Student: The target is a UBP-type domain-containing protein from Cyanophyceae: MTCEHLNNLTVENLISKAAYPIFRCEECIKINSRWVHLRICQTCGKMLCCDSSEHQHARRHYEATNHAVVSSAELGEQWLWCFADEQGKNY

The starting binder is a nanobody: QVQLQESGGGLVQAGGSLRLSCAASGTSSSLDIYGWYRQAPGKEREFVAAIYGDGSTDYADSVKGRFTISRDNAKNTVYLQMNSLKPEDTAVYYCAVIVDESIYGPAENYWGQGTQVTVSS

Computed backbone of the complex, before any changes:
Amino acid sequence: MTCEHLNNLTVENLISKAAYPIFRCEECIKINSRWVHLRICQTCGKMLCCDSSEHQHARRHYEATNHAVVSSAELGEQWLWCFADEQGKNY
Amino acid sequence: QVQLQESGGGLVQAGGSLRLSCAASGTSSSLDIYGWYRQAPGKEREFVAAIYGDGSTDYADSVKGRFTISRDNAKNTVYLQMNSLKPEDTAVYYCAVIVDESIYGPAENYWGQGTQVTVSS
Repeated sequence: MTCEHLNNLTVENLISKAAYPIFRCEECIKINSRWVHLRICQTCGKMLCCDSSEHQHARRHYEATNHAVVSSAELGEQWLWCFADEQGKNY
Repeated sequence: QVQLQESGGGLVQAGGSLRLSCAASGTSSSLDIYGWYRQAPGKEREFVAAIYGDGSTDYADSVKGRFTISRDNAKNTVYLQMNSLKPEDTAVYYCAVIVDESIYGPAENYWGQGTQVTVSS
């Protein structure tokens, strides 16, 4: 099955990690919690912790907002993940 | 070993001011993220303020305009200036830090022991 969420994104339209002066999970800060890796919501630009993190804030954000697609904020990684369709895409 | 020591708490009348200090040791990275959190009796701990490596800050809505977080990198110390204090600000205030939030590894979190702030009416 083709993921329309990923197909509607082009490299030129992605919210880039290069636009961020600081890297942190925005929700972990509210509770002083640690994270493992960071993701960027491609709908609203929130930077949030990954599924390996204790609080899984990027997934919780998807569950609350239906913002389906995140990118990796990690150095050297260029991929997208769609929570709704459970599919990824490299770029 | 990361250690955080709060000071500056006490008893103050409503409308008064206090300045809390948090002396940090065992970390001095400019990427460290410092925060103040508070816990009133019978309530969950809540976010008060954070200061990031680029000097930007965030505040809980309940304290915006009254509280200011700042840092002195030379002293490795973070401050919370609390003005226009209300009885509702009565709580134990905790300094906390998140270190090593870089892409090279997981961030780690640390807490201070807390300092009591009591605002009387």

How does it sit?

Tutor: All structures and outcomes here are computed predictions, untested by experiment. Numbering is sequential along each chain, not an antibody scheme. The binder's CDR3 loop runs along target residues Asn32 to Val36, while CDR1, CDR2 and the framework cover the target's Ile22, Arg24 and the helix around Ile29.

Student: What happens with leucine in place of the binder's Ala96, which rests against target Asn32?

Tutor: Predicted binding is much weaker, and the mutant has no reliable placement. Several binder residues crowd around Asn32, so leucine probably lacks room.

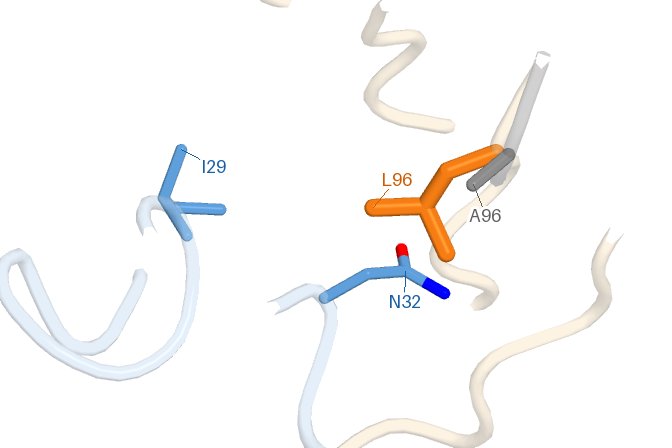
Leucine in place of Ala96, overlaid on the earlier pose near Ile29 and Asn32, with the old side chain gray, the new orange and the target blue. Dashes in these pictures mark polar contacts in a single prediction; the text counts only contacts that most of the models share.

Student: And leucine in place of Ile98, lysine in place of Ile103 and isoleucine in place of Gly105? Ile98 touches target Asn32 and Trp35, Ile103 meets Leu75, and Gly105 grazes Val36.

Tutor: Predicted binding hardly changes. Leu98 adds target Ser33 and Arg34, but Lys103 finds no lasting partner and binder Ala107 loses its backbone bond to Trp35. Gains and losses may cancel.

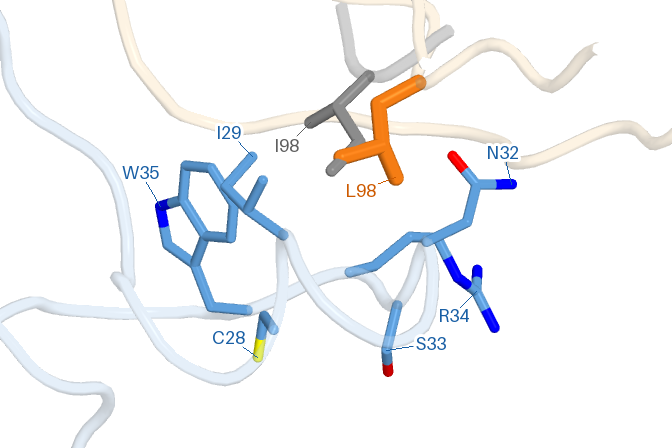
Leucine in place of Ile98, beside target Asn32 to Trp35.

Student: What about phenylalanine in place of Tyr52, which lies against target Ile22, Arg24 and Ile29?

Tutor: Predicted binding is about the same. The ring keeps those contacts, so the hydroxyl seems dispensable.

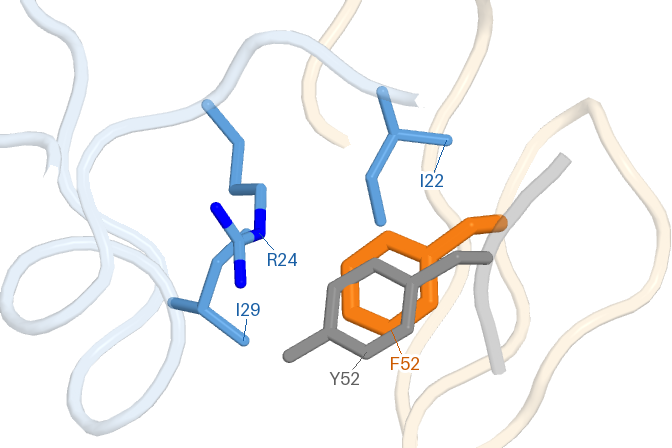
Phenylalanine in place of Tyr52, with target Ile22, Arg24 and Ile29.

Student: Binder Asn109 hydrogen-bonds to the backbone of target Asn32 and touches Ser33 and Arg34. What does tyrosine in its place do?

Tutor: It makes predicted binding much weaker, with no trustworthy pose. The ring is probably too large to reproduce that close polar fit.

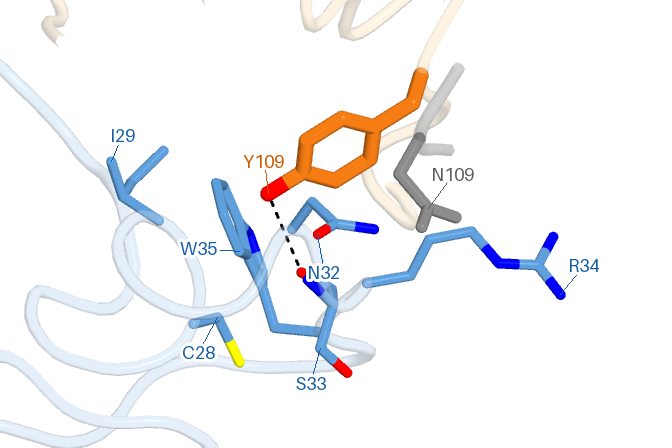
Tyrosine in place of Asn109, near target Asn32, Ser33 and Arg34.

Student: Suppose we have valine in place of Ile98 and tyrosine in place of both Glu101 and Gly105? Ile98 touches target Asn32 and Trp35, Glu101 has no regular partner, and Gly105 only brushes Val36.

Tutor: Predicted binding is weaker. Val98 keeps Trp35 but loses Asn32, and neither tyrosine settles against the target. The shorter valine may contribute, though it is not isolated.

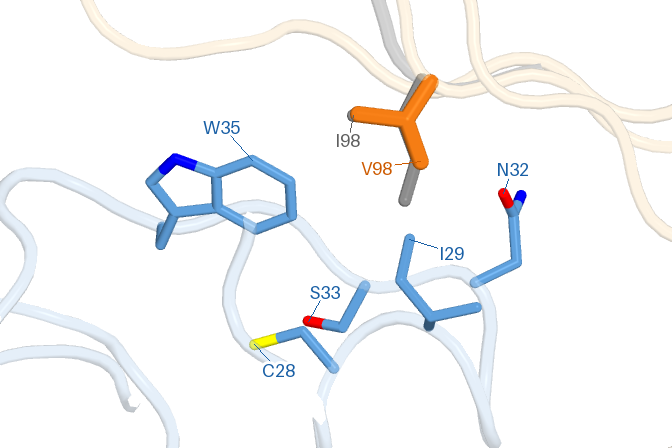
Valine in place of Ile98, near target Asn32 and Trp35.

Student: And lysine in place of Ile98 alone, against that same Asn32 and Trp35?

Tutor: Predicted binding is far weaker, leaving the pose uncertain. Burying a charge where a hydrophobic side chain sat is probably costly.

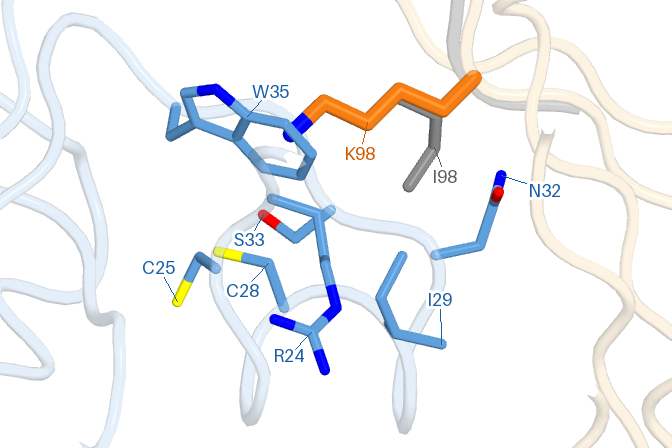
Lysine in place of Ile98, overlaid on the earlier pose near target Asn32 and Trp35.

Student: How about leucine in place of Glu101, threonine in place of Pro106 and glutamine in place of Asn109? Glu101 is unengaged, Pro106 touches target Val36, and Asn109 bonds to Asn32.

Tutor: Much weaker binding is predicted, without a dependable pose. Glutamine may overshoot its partner, or losing proline may loosen the loop; the effects cannot be separated.

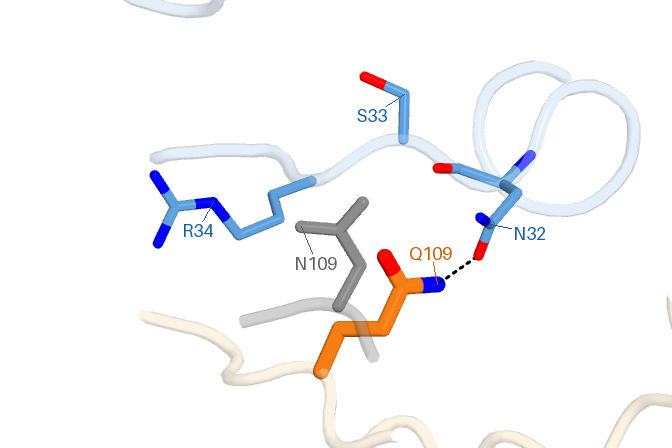
Glutamine in place of Asn109, with target Asn32, Ser33 and Arg34.

Student: What of glycine in place of Val97, valine in place of Ala107 and phenylalanine in place of Tyr110? Val97 skims target Asn32, while Ala107 and Tyr110 bond through their backbones to Trp35 and Asn32, respectively.

Tutor: This mutant's predicted binding is far weaker, with no clear placement. Added flexibility at 97 or bulk at 107 could disturb those bonds.

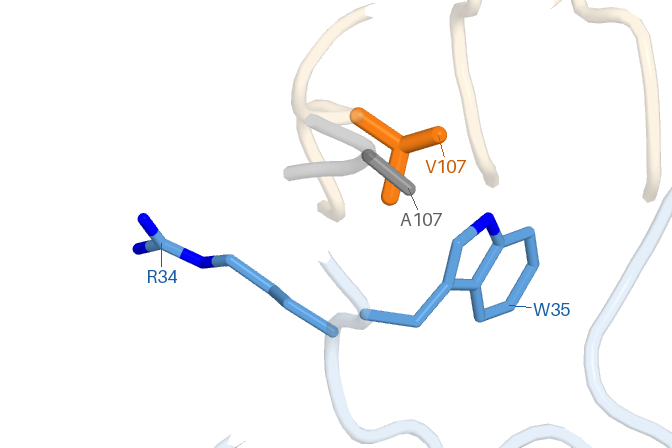
Valine in place of Ala107, beside target Arg34 and Trp35.

Student: What if there is alanine in place of Ile98, next to target Asn32 and Trp35?

Tutor: Predicted binding becomes much weaker, and no convincing pose emerges. A methyl group probably leaves a gap that isoleucine fills.

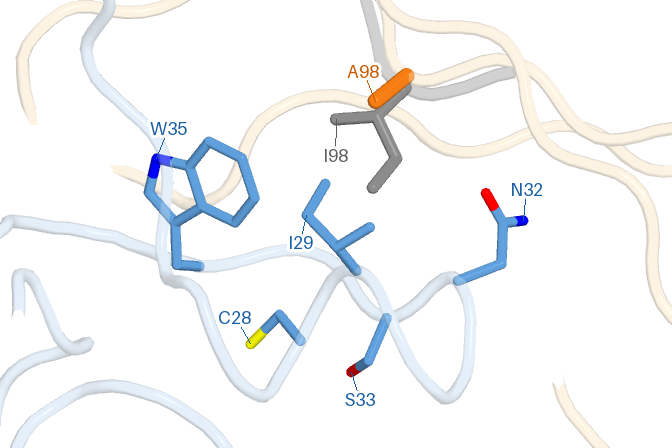
Alanine in place of Ile98, overlaid on the earlier pose near target Asn32 and Trp35.

Student: Consider lysine in place of Tyr52, leucine in place of Asp54 and aspartate in place of Asn109. Tyr52 covers target Ile22, Arg24 and Ile29, Asp54 touches Ile22, and Asn109 bonds to Asn32.

Tutor: Predicted binding is much weaker, and the placement is unreliable. Lysine might repel Arg24, and aspartate cannot donate a hydrogen bond as asparagine does, but neither is isolated.

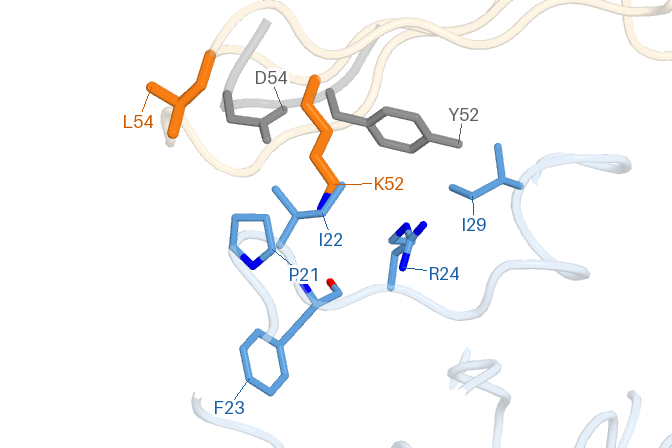
Lysine in place of Tyr52 and leucine in place of Asp54, overlaid on the earlier pose near target Ile22, Arg24 and Ile29.

Student: Binder Glu108 forms a salt bridge with target Arg34. What about aspartate in its place?

Tutor: Predicted binding is stronger, making this the best design so far, and Asp108 carries forward. The salt bridge persists, so the contacts do not explain the gain.

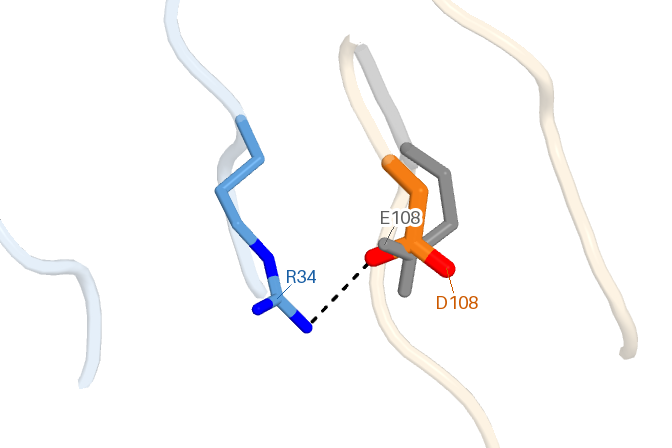
Aspartate in place of Glu108, with target Arg34.

Student: And proline in place of Tyr110, whose backbone bonds to target Asn32?

Tutor: Far weaker binding is predicted, with no credible pose. Proline lacks a backbone NH and restricts the chain, either of which could break that bond.

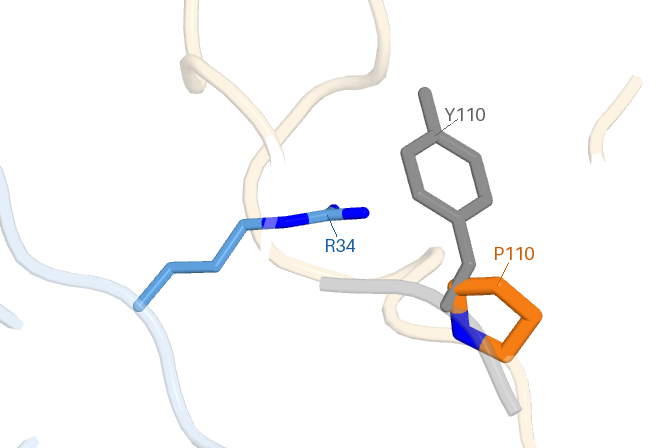
Proline in place of Tyr110, near target Arg34.

Student: What about methionine in place of Ile98, tyrosine in place of Asp108 and arginine in place of Tyr110? Ile98 touches target Asn32 and Trp35, Asp108 pairs with Arg34, and Tyr110 bonds to Asn32.

Tutor: Predicted binding is much weaker, and the pose is unresolved. Removing an acid and adding a positive charge near Arg34 may be unfavorable, but no single substitution can be blamed.

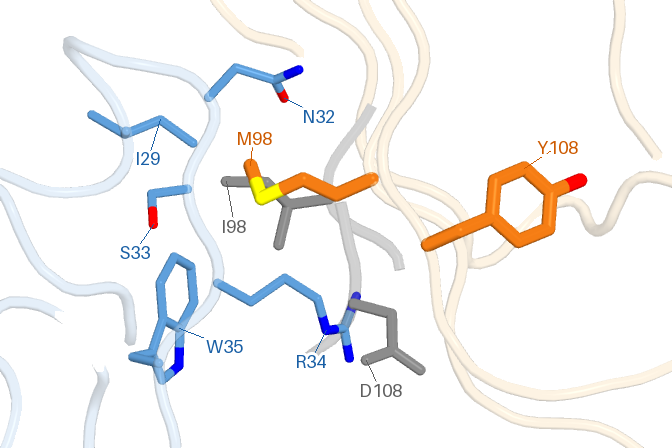
Methionine in place of Ile98 and tyrosine in place of Asp108, near target Asn32, Arg34 and Trp35.

Student: Binder Asp100 makes no lasting contact. What does glutamine in its place do?

Tutor: It gives stronger predicted binding and joins Asp108 in the best design so far. Gln100 hydrogen-bonds to the backbone of target Phe23, probably because it is longer and can act as a donor.

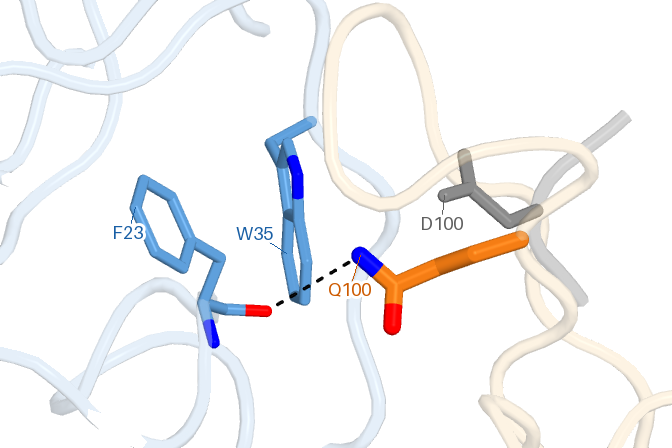
Glutamine in place of Asp100, with target Phe23 and Trp35.

Student: And methionine in place of Tyr52, glycine in place of Tyr104 and tryptophan in place of Asp108? Tyr52 touches target Ile22, Arg24 and Ile29, Tyr104 lies along Ala73 to Leu75, and Asp108 pairs with Arg34.

Tutor: Predicted binding is stronger, and all three enter the best design so far. Met52 keeps only Ile22, Trp108 rests against Arg34 in place of the salt bridge, and Gly104 bonds backbone to backbone with Leu38. Binder Ile98 also reaches Ile29, and Gln100 reaches Trp35. Glycine may let the loop settle closer, but the credit belongs to the combination.

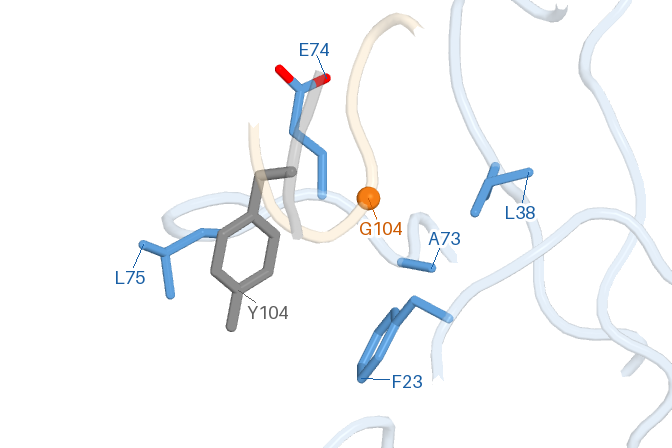
Glycine in place of Tyr104, near target Leu38, Ala73, Glu74 and Leu75.

Student: What follows from leucine in place of Ile98, glutamate in place of Trp108 and serine in place of Asn109? Ile98 now touches target Ile29, Asn32 and Trp35, Trp108 meets Arg34, and Asn109 bonds to Asn32.

Tutor: Predicted binding stays about level, so they are not kept. Leu98 retains the same neighbors, Glu108 restores the salt bridge, and Ser109 bonds to Asn32. These may offset the lost backbone bonds of binder Gly104 and Tyr110.

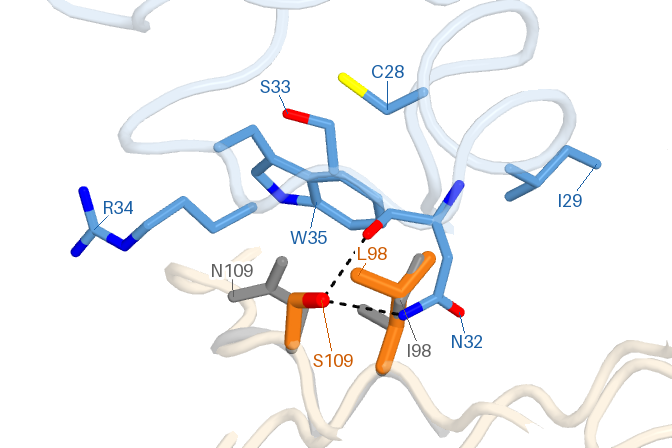
Leucine in place of Ile98 and serine in place of Asn109, beside target Ile29 and Asn32 to Trp35.

Student: And glutamate in place of binder Asp58, which has no consistent partner?

Tutor: There is little change in predicted binding, so Asp58 stays. Glu58 forms a salt bridge with target Arg24, but if exposed to water, such a pair may add little.

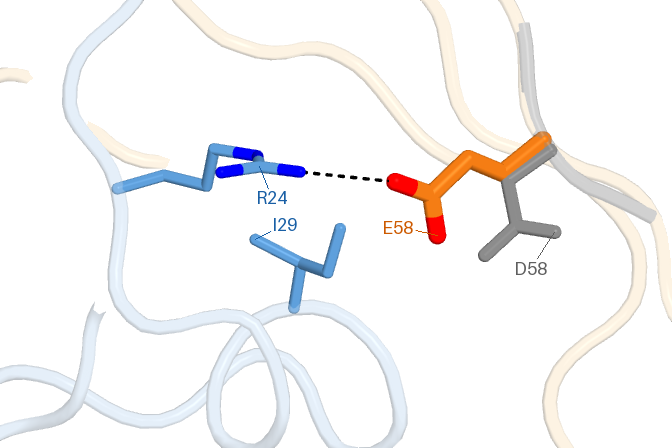
Glutamate in place of Asp58, with target Arg24 and Ile29.

Student: What about serine in place of Gly104, whose backbone bonds to target Leu38?

Tutor: Predicted binding is similar, and glycine stays. Ser104 bonds to target Glu74 and the Leu75 backbone instead, while binder Gly105 switches from Trp35 to Glu74. The loop seems to have comparable alternative arrangements.

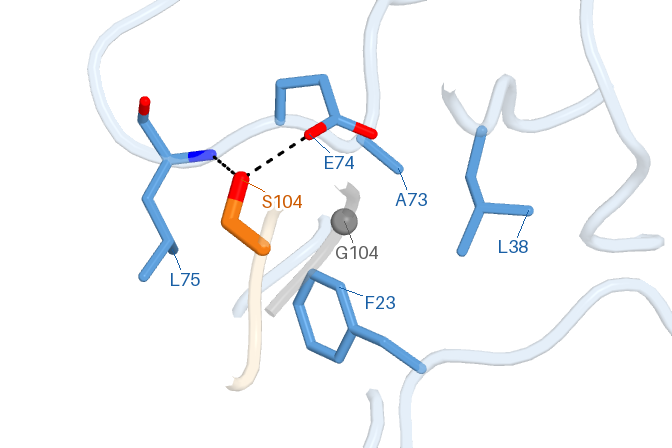
Serine in place of Gly104, near target Leu38, Glu74 and Leu75.

Student: And alanine in place of Gly105, whose backbone bonds to target Trp35?

Tutor: Predicted binding is weaker. Ala105 merely brushes Val36, and the binder's bonds from Gln100 to Phe23 and Gly104 to Leu38 disappear. This loop arrangement probably needs glycine, although the earlier loop accommodated isoleucine in a combination.

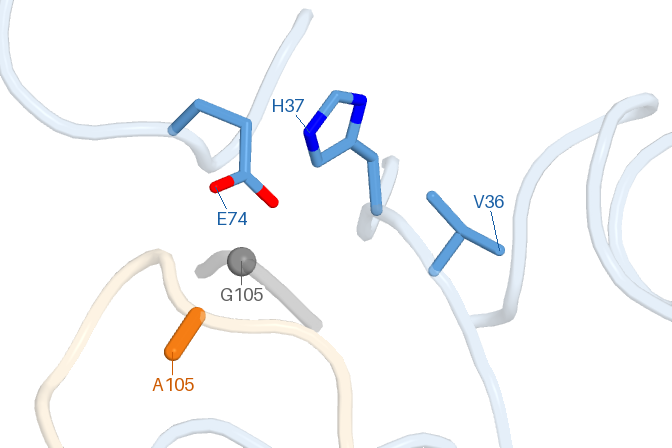
Alanine in place of Gly105, near target Val36, His37 and Glu74.

Student: Which design is best overall?

Tutor: The one with Met52, Gln100, Gly104 and Trp108, whose predicted binding is much stronger than the start's, with a confidently modelled interface: QVQLQESGGGLVQAGGSLRLSCAASGTSSSLDIYGWYRQAPGKEREFVAAIMGDGSTDYADSVKGRFTISRDNAKNTVYLQMNSLKPEDTAVYYCAVIVQESIGGPAWNYWGQGTQVTVSS

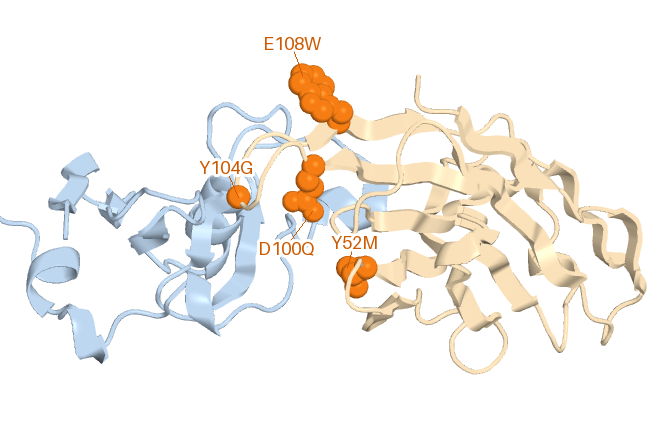
The final complex, target pale blue and binder pale orange, with side chains that differ from the start as orange spheres.

Student: So what does this target want from a binder?

Tutor: The predictions favor a close fit around target Asn32 to Trp35, with framework Tyr37 and Phe47 against the neighboring helix. On the binder, that means small alanine at 96, isoleucine or leucine at 98, a compact hydrogen-bonding residue at 109, and backbone bonds from 107 and 110. They also favor glutamine at 100 reaching target Phe23, glycine or serine at 104, and glycine at 105 in the final loop. Position 108 can meet target Arg34 with an acid or tryptophan, and 52 can cover Ile22 with an aromatic ring or methionine. They disfavor bulk at 96 or 109, lysine or alanine at 98, and proline at 110.